A binder for this site on YtcD, a putative bacterial HTH-type transcriptional regulator, faced a chemically mixed surface. Basic side chains, acidic ones, several glutamines and some aliphatic residues lay close together on helices and loops, and covering a polar group without giving it a partner generally costs energy.

Target sequence: MVRFAVSNENSHPSVTEIFEQCVGCKWTLHVLSQIRQGVKRPGQLERTADGLTTKVLNERLVKLVRFGITEKNSFPEVPPRVEYSLTPFGLRFVEILDQVSQLQEEFDREATPTN

Starting antibody Fv: VH: QVQLPESGPRLVKPSETLSLTCSVSGEIDPKSIYYWTWIRQHPGKGLEWIGNIDDDGGPDYSPSLKTRLTISIDTSKNQFYLRLNSATAADTAVYYCARFRRSSRKKKKPLIAIDVWGQGTTVTVSS VL: DIVMTQSPLSLPVTPGEPASISCRSSQSLRAILGKNLLDWYLQKPGQSPQLLIYLAKYRFSGVPDRFSGSGSGTYFTLKISRVEAEDVGVYYCMQHLDMRFTFGQGTKVEIK

Modelled complex:
Amino acid sequence: MVRFAVSNENSHPSVTEIFEQCVGCKWTLHVLSQIRQGVKRPGQLERTADGLTTKVLNERLVKLVRFGITEKNSFPEVPPRVEYSLTPFGLRFVEILDQVSQLQEEFDREATPTN
Amino acid sequence: QVQLPESGPRLVKPSETLSLTCSVSGEIDPKSIYYWTWIRQHPGKGLEWIGNIDDDGGPDYSPSLKTRLTISIDTSKNQFYLRLNSATAADTAVYYCARFRRSSRKKKKPLIAIDVWGQGTTVTVSS
Amino acid sequence: DIVMTQSPLSLPVTPGEPASISCRSSQSLRAILGKNLLDWYLQKPGQSPQLLIYLAKYRFSGVPDRFSGSGSGTYFTLKISRVEAEDVGVYYCMQHLDMRFTFGQGTKVEIK
Repeated sequence: MVRFAVSNENSHPSVTEIFEQCVGCKWTLHVLSQIRQGVKRPGQLERTADGLTTKVLNERLVKLVRFGITEKNSFPEVPPRVEYSLTPFGLRFVEILDQVSQLQEEFDREATPTN
Repeated sequence: QVQLPESGPRLVKPSETLSLTCSVSGEIDPKSIYYWTWIRQHPGKGLEWIGNIDDDGGPDYSPSLKTRLTISIDTSKNQFYLRLNSATAADTAVYYCARFRRSSRKKKKPLIAIDVWGQGTTVTVSS
Repeated sequence: DIVMTQSPLSLPVTPGEPASISCRSSQSLRAILGKNLLDWYLQKPGQSPQLLIYLAKYRFSGVPDRFSGSGSGTYFTLKISRVEAEDVGVYYCMQHLDMRFTFGQGTKVEIK
């Protein structure tokens, strides 16, 4: 009868835990940044940085989907086209990350003498 | 040098489909990611983005045109296409094809911009 | 939709003098990794647009160093240190934050 009732409250990480995992793992922020900027396909994402291997990329994509930040879309083409895009939660999440970048810029301006 | 000549009918009747072809010639960097772009410019007005398509056929469309718009690509012919259904006089413009390039060669200042534009073709929609 | 607002819309200049054009966006164009996804293009009379500045501040290949870009977030500036006659035309800023591009209205630079 009930298939998924067990995942109701403690089956997924908090937003704080998601944030920690994203900033604590190499390539996760990079992959997320590229998806934000319209690089949607695994093969394209591999080309965005030297040292980003297929294995690492796939692990990051699985994590981002599991966190609910991105979703995987398959399209009925031959061969099938696979794209990753931001979810509504993912859009809110990247807005927070953008504010972190803005704060870093404000900090750098105050710390750098200019004339 | 990369060139992007536009071609297609210069006069389109209202309610008919506006169809354009962009032919791509010249060398490309296989490590770059390219988005093939349509942009238009109404008489005496500024630039308006229409849509993109990547090499694998993934399009992005302007929300205002999306319901009438199809962009497609044929990499074996090095061509990409614009189809805009149900044309009206408001679609009269100069149409540009363009290349948006995402370079991955330098992480610090990668080229991420439209780096090549076609010469443009004027399409008039009138009776 | 991200709205791009340029100022001024018309800029008469005297050759040899500096010029400055601003571009304001309705939301931040600063991406997660610190890049500002804003470009500047010039459309000279009778020509197609051409790239001048990308990522807010980098000159494209072949663009003279009298052109410079600055700004971050929602406010950006293109400067020409000494305007030359060949610099006339319409300048556009463009954002590409989510591959849905929007252009500013354009700034027409002309010799007075």

Residues are numbered sequentially along each chain, not by an antibody scheme. All structures and binding effects were computed, not measured, and may be mistaken. Each step was compared with the baseline, the best design up to that point.

Step 1, light R30L, had a positive predicted effect and was kept. In CDR-L1, the arginine had rested against target S101 and Q102 and formed a salt bridge with target E105. Leucine gave up the bridge but lay against all three, and the light L33 backbone gained a hydrogen bond to target S101. A compact nonpolar side chain may have suited this helix face better than a flexible ion pair.

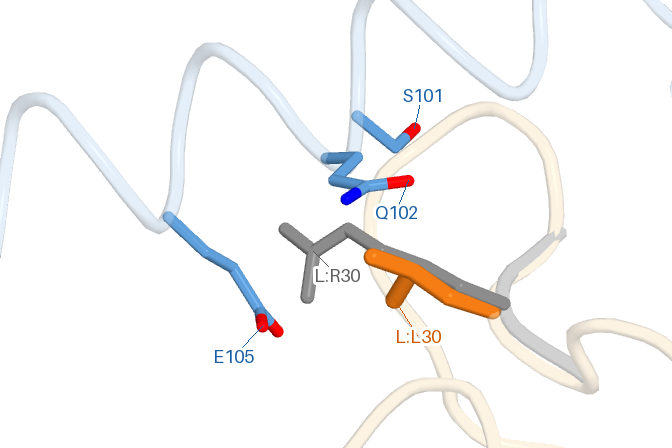
Light R30L with target S101, Q102 and E105, showing the old side chain in gray, the new one in orange and target residues in blue. In every panel, a dashed line is a polar contact in that particular model; the description keeps to bonds found in a majority of the models.

Step 2, light F101R, gave a better predicted binder, which became the baseline. The CDR-L3 phenylalanine had made no lasting target contact, and arginine only grazed target Q37. The backbone hydrogen bond to target S101 shifted from light L33 to light I32. These small differences did not clearly explain the gain.

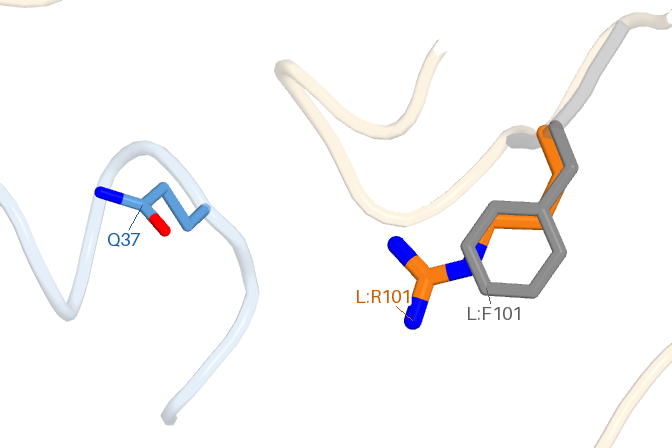
Light F101R beside target Q37.

Step 3, heavy R105A, left computed binding about level and was not kept. Neither side chain at this CDR-H3 position engaged the target consistently, so shortening it apparently cost little.

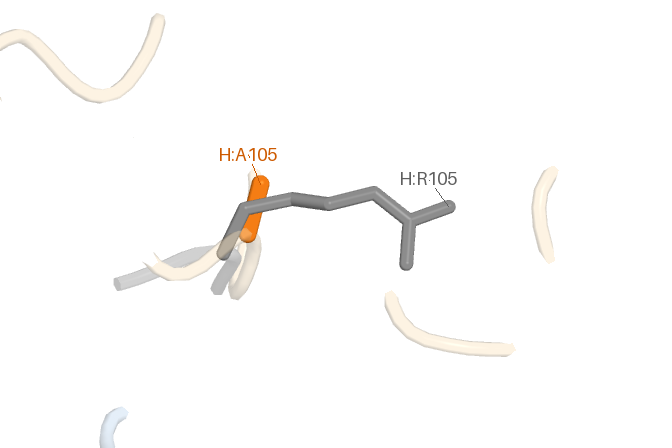
Heavy R105A, with no target residue near enough to draw.

Step 4, heavy R102I, was computed to be roughly neutral, and the baseline stood. Isoleucine preserved this CDR-H3 residue's contact with target V39 but lost its hydrogen bonds to target Q34 and Q37. Elsewhere, heavy Y35 settled against target G38 and light S28 hydrogen-bonded to target Q102, which may have offset the loss.

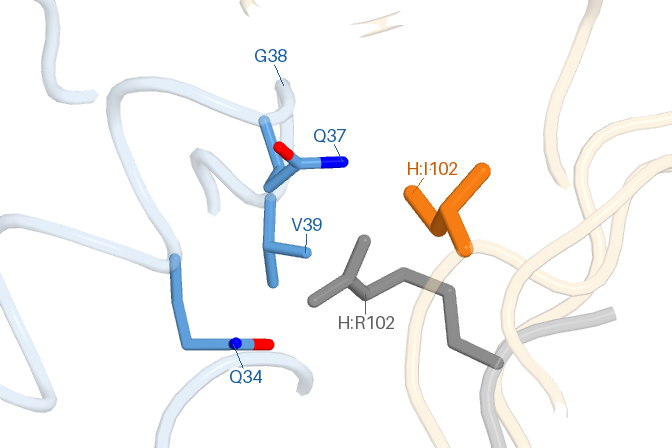
Heavy R102I with target Q34, Q37, G38 and V39.

Step 5, heavy S32Y, made no appreciable predicted difference and was set aside. Serine and tyrosine alike only skimmed target R47 from CDR-H1, so the ring added little directly. Heavy R105 gained a backbone-to-backbone hydrogen bond with target T48 and contact with target A49, without evident benefit.

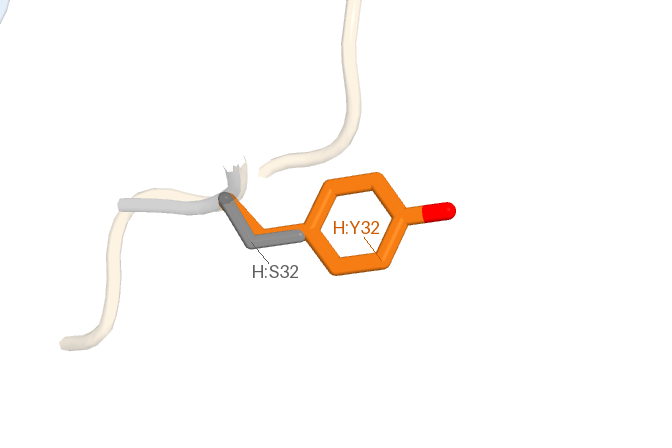
Heavy S32Y, with no target residue within drawing range.

With step 6, heavy I33M, computed binding went down sharply, and the change was dropped. The CDR-H1 isoleucine had sat against target Q44 and R47. Methionine kept those contacts and reached target V39, while heavy Y35 met target G38 and heavy D56 hydrogen-bonded to target Q44. Heavy R102, however, lost its hydrogen bonds to target Q34 and Q37. Their loss had been tolerated in step 4, so it was an incomplete explanation. A longer, more flexible side chain may also have fitted less well than a β-branched one.

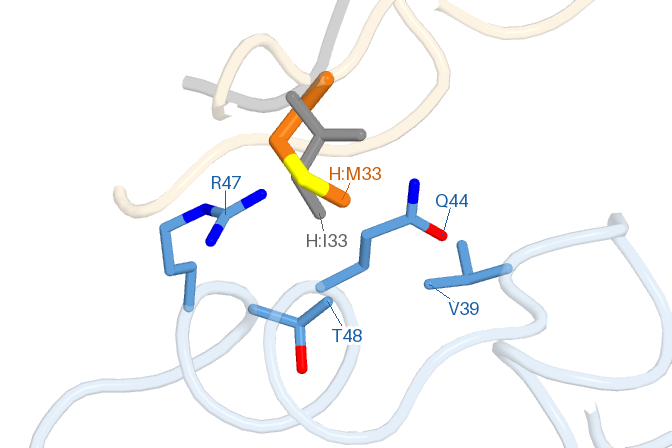
Heavy I33M among target V39, Q44, R47 and T48.

Step 7, heavy D54H + heavy S104E + light L33E, was computed to be unfavorable and was not carried forward. In CDR-H2, histidine lost the aspartate's salt bridge to target R41 and hydrogen bond to target Q44. In CDR-H3, a serine loosely adjoining target R47 and T48 became a glutamate near the like charge of target D50. In CDR-L1, leucine's packing against target H30 and S33 gave way to hydrogen bonds with target S33 and Q34.

Light I32 also lost its backbone hydrogen bonds to target D98 and S101, and light M99 left target G38, although heavy R105 met target T48 and light R101 bonded to the backbone of target Q37. Poorer charge matching plausibly contributed, but no single change could be blamed.

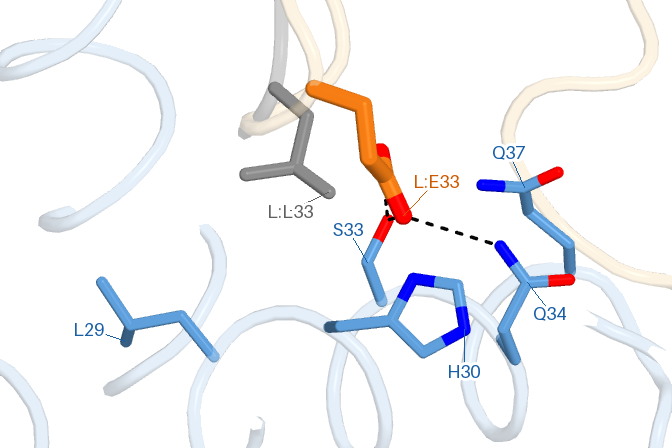
Light L33E with target L29, H30, S33, Q34 and Q37.

Step 8, heavy G58D, produced a much poorer predicted binder, so glycine stayed. It had sat in CDR-H2 at the fringe of target R41, R81 and E83. Aspartate formed a salt bridge with target K40 but also approached the carboxylate of target E83. That repulsion, or the loss of glycine's backbone freedom, may have outweighed the new ion pair.

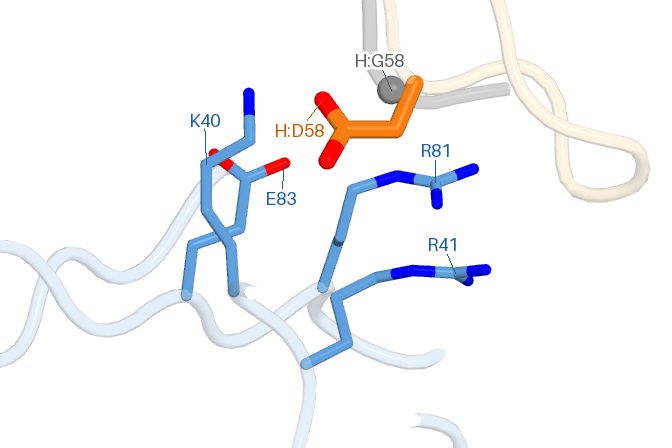
Heavy G58D near target K40, R41, R81 and E83.

For step 9, heavy D56V + heavy D60G + light L97S, the predicted effect was strongly negative, and the baseline was retained. In CDR-H2, valine still leaned on target R41, though without a complementary charge, and glycine removed the salt bridge to target K40. In CDR-L3, leucine's packing against target R36 dwindled to faint serine contacts with target R36 and Q37. Light I32 lost its backbone hydrogen bond to target D98, and light L33 its contact with target S33. Charge pairing and packing were removed together, so their costs could not be separated.

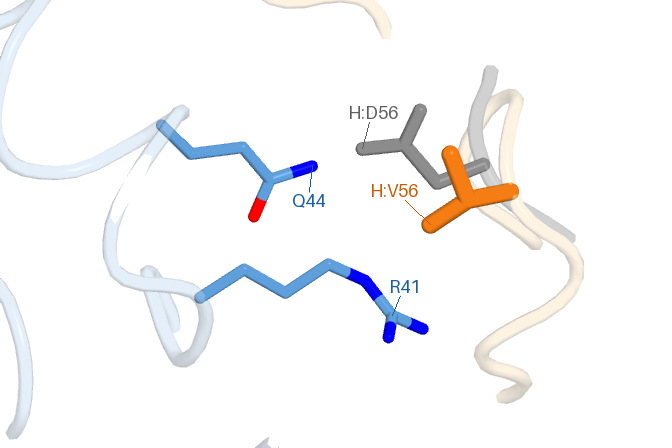
Heavy D56V beside target R41 and Q44.

In step 10, heavy D54Q, computed binding went down, and aspartate was retained. Glutamine preserved the hydrogen bond to target Q44 but not the salt bridge to target R41. New contacts of heavy I33 with target V39, heavy R105 with target T48 and light S28 with target Q102 did not compensate. This suggested that the negative charge itself mattered, consistent with the histidine in step 7.

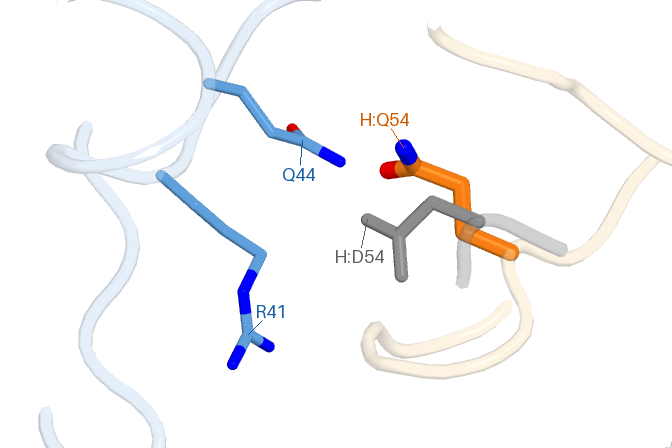
Heavy D54Q with target R41 and Q44.

Step 11, light A31D, was computed to be favorable and entered the baseline. This CDR-L1 alanine had offered only a backbone hydrogen bond to target S101. Aspartate kept it and added hydrogen bonds to target S33 and Q37. The carboxylate probably helped by finding neutral donors, letting one residue link two helical stretches of the target.

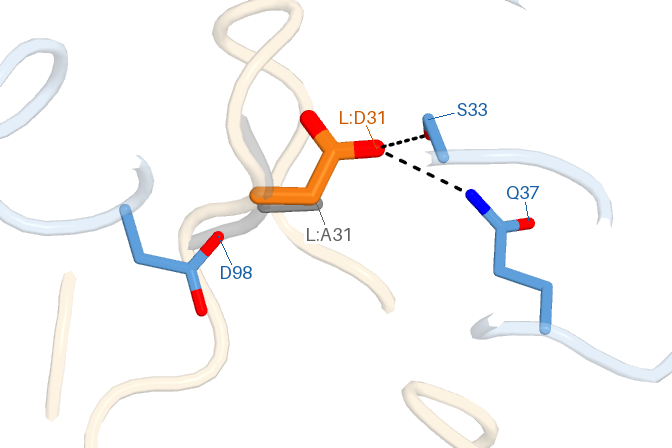
Light A31D with target S33, Q37 and D98.

Step 12, heavy R105Q, gave a comparable predicted binder and was not adopted. Where arginine had lacked a stable partner, glutamine merely brushed target T48 and A49. As with alanine, the side chain here seemed to matter little.

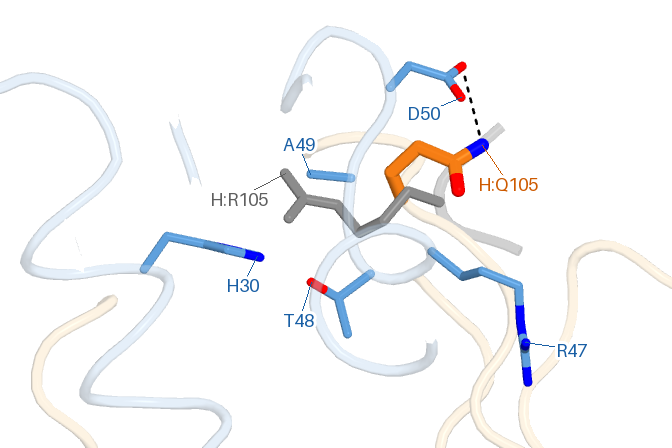
Heavy R105Q near target H30, R47, T48, A49 and D50.

With step 13, heavy I33V + heavy D56E + light G34R, computed binding went up, and all three changes were kept. Valine, β-branched like isoleucine, maintained the contacts with target Q44 and R47. Glutamate preserved both the packing and the salt bridge with target R41. In CDR-L1, glycine had hardly reached target S101, whereas arginine lay along target S101 and Q104 and formed a salt bridge with target D108. That was the most visible difference, but none of the three was tested alone.

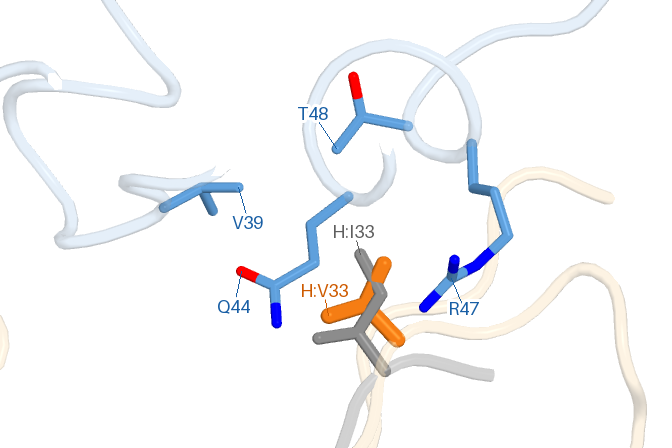
Heavy I33V among target V39, Q44, R47 and T48.

Step 14, heavy S104T, had an essentially neutral predicted effect, so serine remained. In this baseline, serine hydrogen-bonded to the backbone of target R47 and rested against target T48 and A49. Threonine bonded to the backbone of target T48 instead and kept close contact only with that residue. Either small hydroxyl side chain seemed able to find a backbone partner.

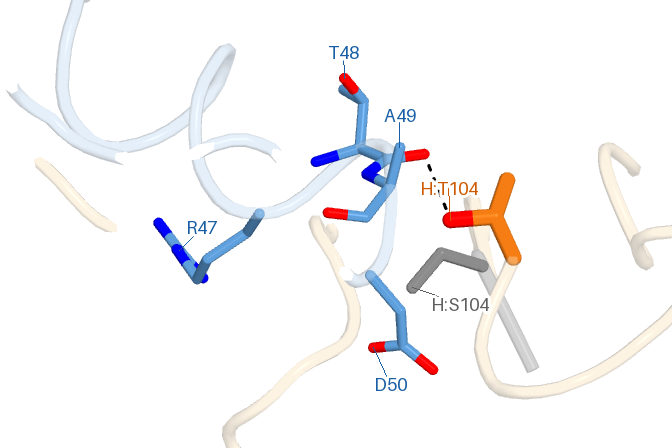
Heavy S104T with target R47, T48, A49 and D50.

The best design overall came from step 13 and was a far better predicted binder than the start, with a confidently modelled interface. It carried heavy I33V + D56E and light R30L + A31D + G34R + F101R.

Final sequences: VH: QVQLPESGPRLVKPSETLSLTCSVSGEIDPKSVYYWTWIRQHPGKGLEWIGNIDDEGGPDYSPSLKTRLTISIDTSKNQFYLRLNSATAADTAVYYCARFRRSSRKKKKPLIAIDVWGQGTTVTVSS VL: DIVMTQSPLSLPVTPGEPASISCRSSQSLLDILRKNLLDWYLQKPGQSPQLLIYLAKYRFSGVPDRFSGSGSGTYFTLKISRVEAEDVGVYYCMQHLDMRRTFGQGTKVEIK

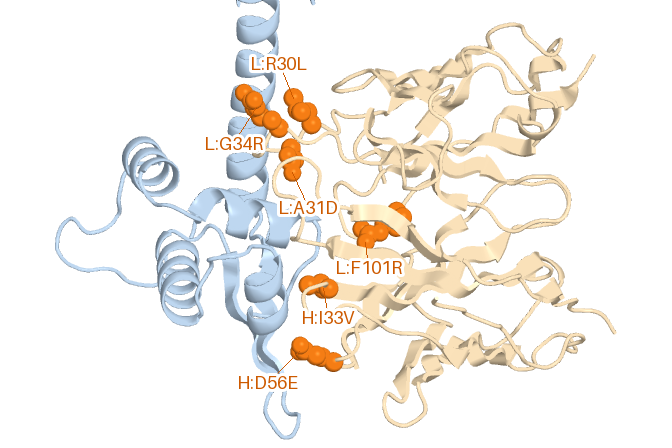
The whole final complex, with the target in pale blue, the binder in pale orange and side chains that differ from the start as orange spheres.

On the light chain, the predictions favored a CDR-L1 that mixed aliphatic packing with well-placed polar groups. Light L30 lay against target S101, Q102 and E105, light I32 and L33 covered the surface around target L29 and S33, and light D31 accepted hydrogen bonds from target S33 and Q37. Light R34 paired with target D108, though its support came only from a combined step. Light R101 was favored for unclear reasons.

On the heavy chain, they favored acidic residues at 54, 56 and 60, facing target K40, R41 and Q44. Only heavy D54 was probed alone, and in the final model it engaged target Q44 while heavy E56 held the salt bridge to target R41. A β-branched aliphatic residue suited heavy 33, glycine suited heavy 58, and serine or threonine served at heavy 104, while heavy 32, 102 and 105 tolerated the replacements tried. The predictions argued against methionine at heavy 33, removing the CDR-H2 acids, and placing a carboxylate near target E83 or, less certainly, target D50.